# Minibinder replacements against glycyl-tRNA synthetase subunit alpha

The target is the alpha subunit of a Streptococcus glycyl-tRNA synthetase, or possibly one domain of it. Its site combines loops and helices, with nonpolar surfaces lying beside charged side chains. The binder is a helical protein of 75 residues. All structures and binding outcomes here are computer predictions, not measurements.

Target sequence: MTKRRQAVSPMADIIAKKIFNDHEITIDFIDTFLGFRPKSVQILNGTIADVKKERTRHFSTTVDILARLEDGTQVIIEIQVAYQNGFIKRLWTYSCQHLVKDLPNIREKVTQTHDMYNKISPIYSIALVASKYFDDEKPIHSFVMTEKDSSQILELPFGDQEELKKPFEMVIIELKKFRKGQLGKNQRQWIEFFANREFSQSTSDIIEKAENLLNRNTWTEEEIEMVDQWLRNASNHFGELESSFIRGRNRGKEEGRAEGLEEGSPKVL

Starting binder: MLSLDEIKDLIDGAKSKEEVAEKLFEMIGETENEDKGTLAFHTYNFVLSKIGKGEELTEEEKKKVISARKKIISS

Each mutant is made from, and compared with, the working design, the best one so far. Replaced residues belong to the binder, and their contact partners to the target.

## E22→D, E34→F, G37→E, K64→A

In the starting binder, E22 forms salt bridges with target R179 and R197, and K64 rests against F238. E34 grazes T61, Q80 and the A82–Q84 loop, while G37 skims A82.

Predicted binding is far weaker, and the model finds no reliable placement for the mutant. Larger side chains at 34 and 37 might crowd the target loop, but no replacement is isolated.

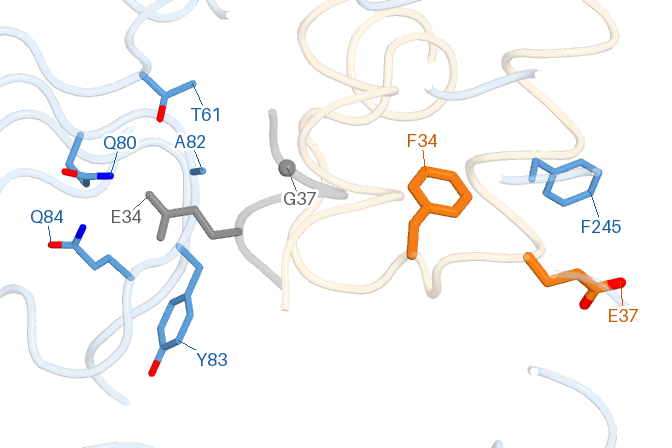
E34→F and G37→E laid onto the earlier pose near target T61, A82 and Y83, with old side chains gray, new ones orange and target residues blue. These views use one predicted model apiece and draw its polar contacts as dashes; the description keeps to bonds found in a majority of the models.

## F25→L, E32→A, L48→I

Binder F25 sits among target M11, L175 and A195. E32 leans on Y83, and L48 on V8.

The set is computed to be highly unfavorable, leaving no trustworthy pose. Leucine and alanine offer less surface than the residues they replace, and isoleucine suits a helix less well than leucine. Any of these could contribute.

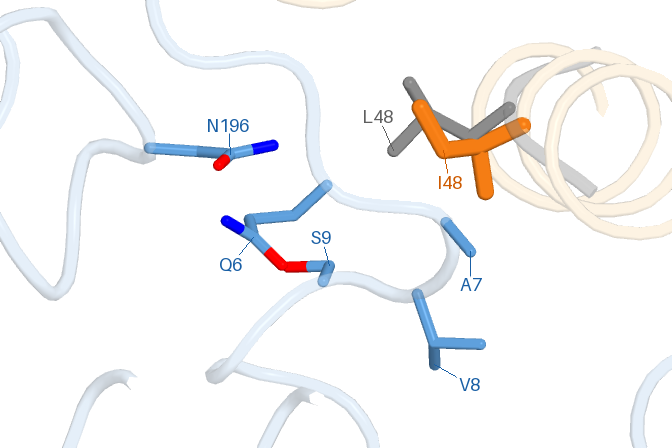
L48→I beside target A7, V8 and S9.

## E32→N, G37→S, E61→D, K71→D

Binder E32 touches target Y83, G37 skims A82, and K71 lies against F245. E61 has no lasting partner.

This mutant is less likely to bind, by the model. N32 keeps Y83, S37 settles against A82, and D61 stays unengaged. D71 retains F245 but brings a negative charge near target E242, so repulsion is one plausible cost.

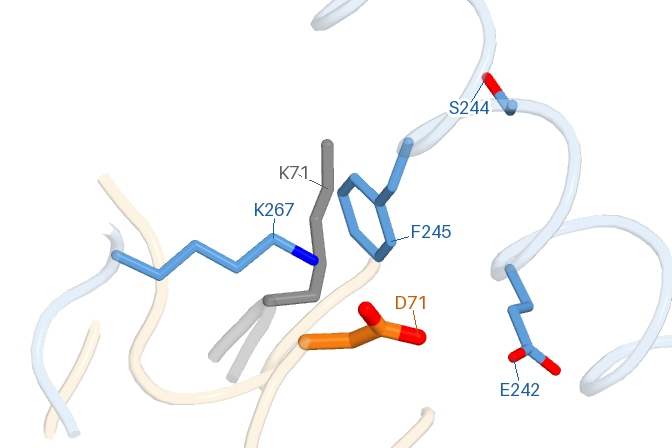
K71→D near target E242 and F245.

## F25→I

Only F25 changes, the binder's ring in the pocket of target M11, L175 and A195.

The replacement is predicted to destabilize the complex severely, and no dependable pose remains. Isoleucine is also hydrophobic, so the pocket probably needs the size and flat shape of the ring. The loss of F25 might likewise suffice to explain the earlier mutant containing leucine here.

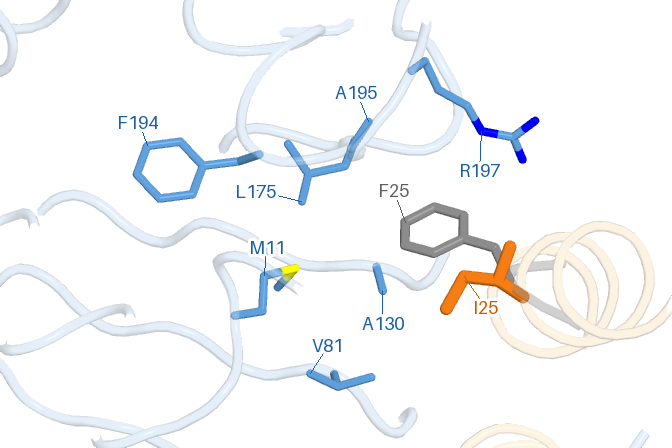
F25→I among target M11, L175 and A195.

## E32→K

Binder E32, in the loop between helices 2 and 3, lies against target Y83.

Predicted binding is stronger, and this mutant becomes the working design. K32 keeps the same partner, so the contacts alone do not explain the gain. A positive charge may suit the face of the aromatic ring, or the nearby target E262 and E263, though no salt bridge appears.

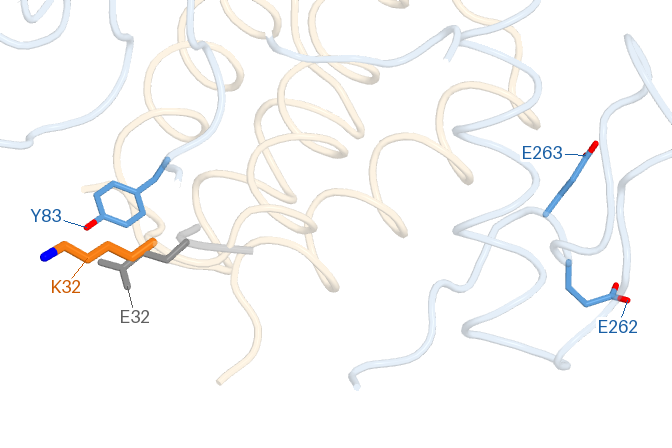
E32→K with target Y83, E262 and E263.

## G29→I, K32→V, K70→V

Binder G29 hydrogen-bonds through its backbone to target K176, and K32 meets Y83. K70 makes no persistent contact.

The model rates binding far less likely and cannot dock the mutant with confidence. Isoleucine may not fit where glycine allows a close approach, and valine gives up the favorable lysine at 32. Their effects cannot be separated.

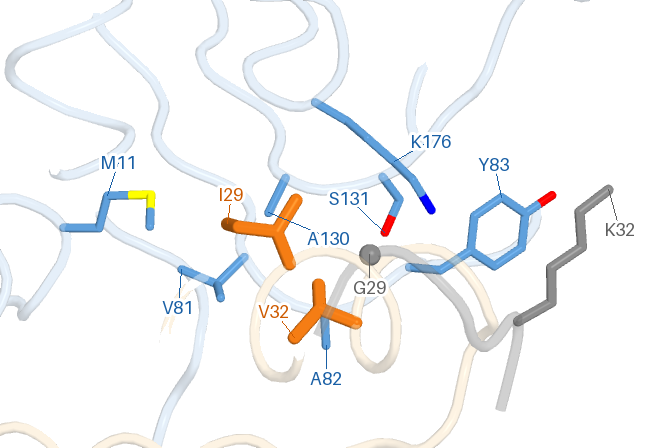
G29→I and K32→V laid onto the earlier pose near target Y83, A130 and K176.

## I7→F, E18→D, T38→I, H42→N

On binder helix 3, T38 touches target T61, and H42 touches F59 and H237. E18 only brushes target K3, and I7 has no regular partner.

Together these are predicted to stabilize the complex, and all four enter the working design. I38 reaches F59 as well as T61, N42 lies against F59 and A234, and F7 and D18 make no lasting contact. The binder repositions: its E26 gains a backbone hydrogen bond to target K176, D35 pairs with R57, and T43 meets F238, while a few contacts elsewhere lapse. A more nonpolar 38 and a smaller 42 may seat the helix better, although neither is tested alone.

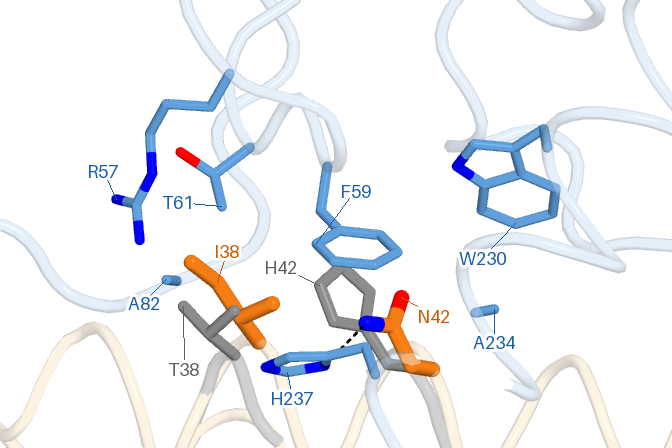
H42→N and T38→I near target F59, T61, A234 and H237.

## F25→D, G29→Q, N45→W, V65→F

Binder F25 contacts target M11 and A195, and G29 passes lightly by A130–K132 and K176. N45 hydrogen-bonds to the S9 backbone and touches W230, while V65 meets F238.

Predicted binding is much weaker, with no credible pose. Aspartate puts a charge in a nonpolar pocket, which could be enough given how F25→I fares. The other replacements add bulk that may also interfere.

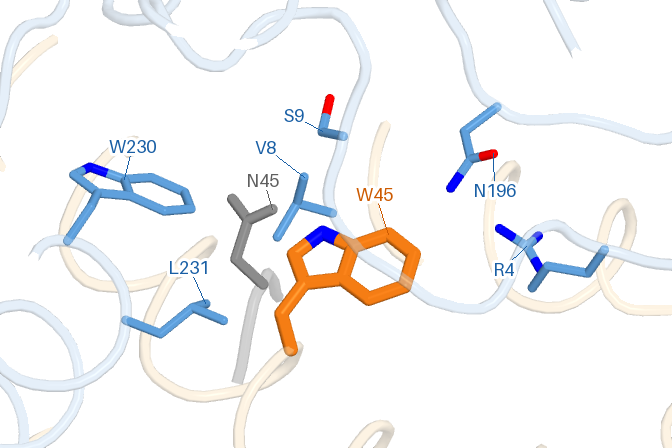
N45→W laid onto the earlier pose near target S9, W230 and L231.

## I28→N, N42→I, F46→S, I51→S

Binder I28 rests on target V81, N42 on F59 and A234, and F46 on F238. I51 has no consistent partner.

The combination is computed to be strongly unfavorable, and its placement is unresolved. Small polar residues at 28 and 46 would cover less of the nonpolar target surface. That is a likely cost, though the individual shares are unknown.

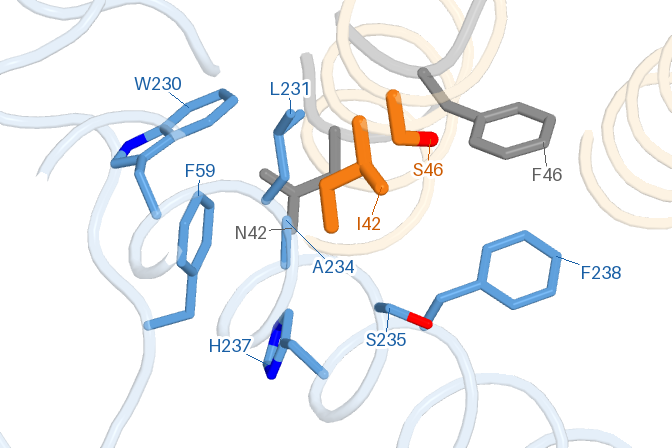
N42→I and F46→S near target F59, A234 and F238.

## E22→N, F25→R, F46→M, E61→I

Binder E22 forms a salt bridge with target R197, and F25 contacts M11 and A195. F46 lies against F238, which E61 just grazes.

By the model, this mutant is far less likely to bind, and no convincing complex emerges. Arginine again takes the ring out of the pocket and introduces a charge. This fits the other results at 25 without clearing the remaining replacements.

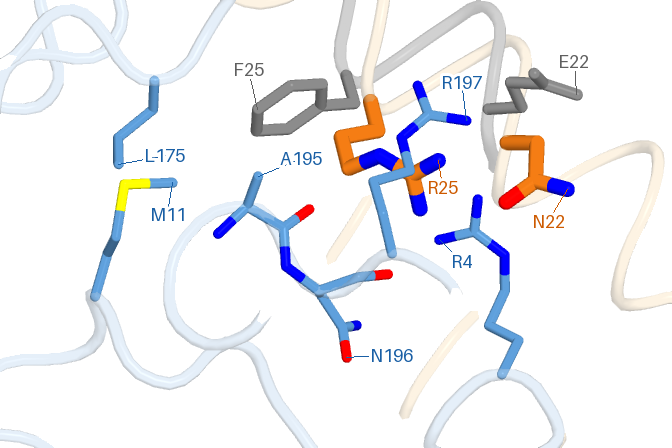
F25→R and E22→N laid onto the earlier pose near target M11, A195 and R197.

## E22→P, A68→P, K71→I

Binder E22 pairs with target R197 from helix 2. A68 and K71, in helix 4, have no stable partners in the working design.

These replacements are predicted to destabilize the complex greatly. P22 only brushes R197, P68 grazes E242 and I246, and I71 stays unengaged. The binder moves, losing its E26 hydrogen bond to K176 and its D35 salt bridge to R57, while F41 leaves W230 and picks up A12, F59 and S60. Proline lacks the amide hydrogen that a helix uses, so both helices may be distorted.

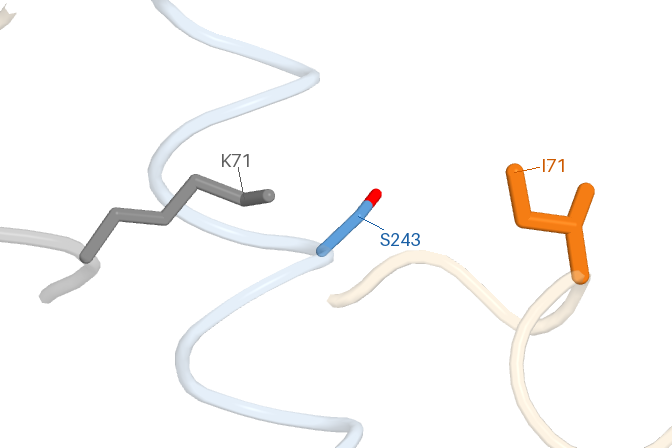
K71→I near target S243, with the old binder laid onto the new pose.

## E22→P

Here the only change is at binder E22, the salt-bridge partner of target R197.

Predicted binding is weaker, and the working design stands. P22 still touches R197, and binder E26 takes over the salt bridge. As the binder resettles, it loses the D35–R57, L48–S9 and V65–F238 contacts, and its K53 approaches the like charge of R216. Helix strain is a plausible cause. The steeper drop in the previous mutant suggests that its helix 4 replacements add a cost.

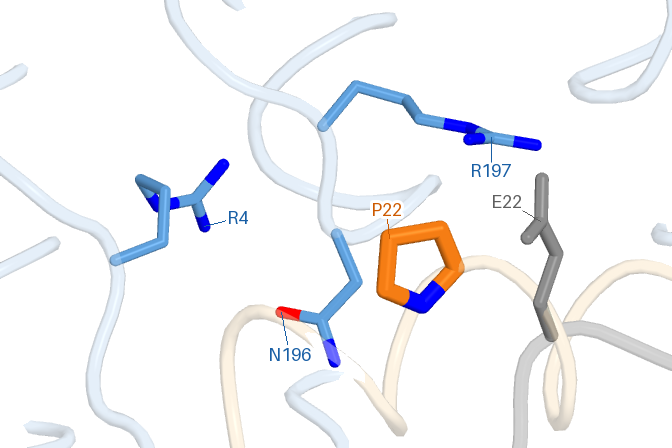
E22→P near target R4, N196 and R197.

## D35→Y, K36→N, N45→I, S75→R

Binder D35 pairs with target R57, and N45 hydrogen-bonds to the S9 backbone while touching W230. K36 and S75 have no fixed partners.

The set is computed to be unfavorable. Y35 lies against E242 and I246, I45 only skims S9, A12 and L231, and N36 and R75 remain free. In the altered pose, binder E26 pairs with R197, but K32 leaves Y83 and F41 leaves S9. Looser packing may outweigh the new contacts, though no single cause is established.

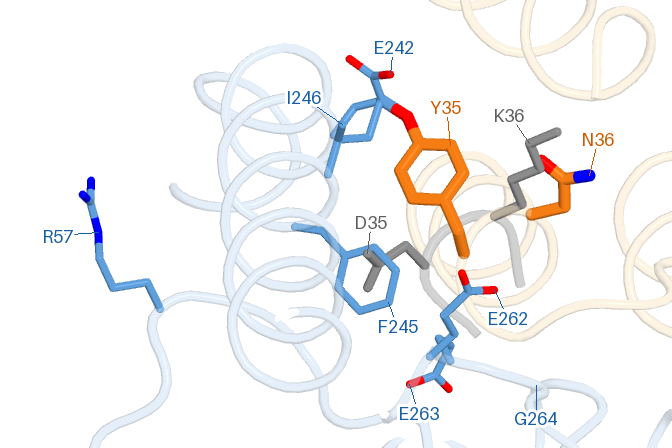
D35→Y and K36→N near target R57, E242 and I246.

## K17→L, E22→K, E26→D

All three lie in binder helix 2. E22 pairs with target R197, E26 makes a backbone hydrogen bond to K176, and K17 has no sustained contact.

Predicted binding is stronger, and all three are carried forward. K22 touches N196 and forms a salt bridge with E198. D26 keeps the K176 bond and pairs with R197, while L17 stays unengaged. With a change of pose, binder I28 gains A130 and F41 gains T61.

Matching both of the target's adjacent, opposite charges may explain the gain, though no replacement is isolated. The D35–R57, N45–S9 and V65–F238 interactions disappear, so they seem dispensable and are unlikely to explain earlier declines by themselves.

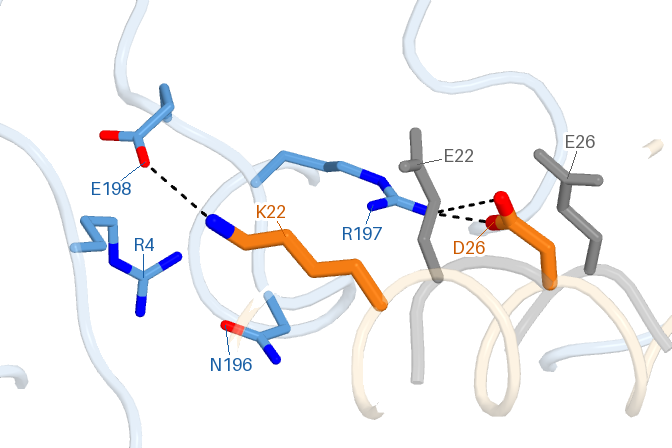
E22→K and E26→D near target N196, R197 and E198.

## The final design

The last mutant is the best overall, with far stronger predicted binding than the start and a confidently modelled interface. It carries I7→F, K17→L, E18→D, E22→K, E26→D, E32→K, T38→I and H42→N. In its final model, binder D18 also pairs with target R5, and N42 hydrogen-bonds to H237.

Final binder: MLSLDEFKDLIDGAKSLDEVAKKLFDMIGETKNEDKGILAFNTYNFVLSKIGKGEELTEEEKKKVISARKKIISS

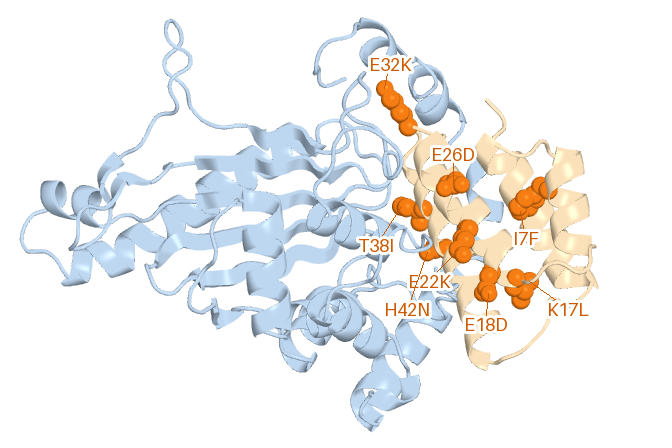
The final complex, with the target pale blue, the binder pale orange and side chains that differ from the start as orange spheres.

## What this target wants

The predictions favor a nonpolar core along binder helices 2 and 3. The clearest preference is phenylalanine at 25, against target M11, L175 and A195. Around it, binder I28 covers V81, I38 covers F59 and T61, and L39 covers F238 and L241. F41 spans S9, M11, T61, V81 and W230, and L48 follows A7–S9. Compact, polar asparagines at 42 and 45 fit beside target H237 and W230.

At the rim, the model favors lysine at 32 beside target Y83, a benefit shown in isolation. It also favors, as part of a group, a positive residue at 22 for E198 and a negative one at 26 for R197. Binder D18 and E30 supply acids for target R5 and K176.

The predictions argue most directly against replacing F25 or putting proline at 22. On evidence from combined replacements only, they also discourage bulk at 29, small polar residues at 28 and 46, proline in helix 4, and an acid at 71 near target E242.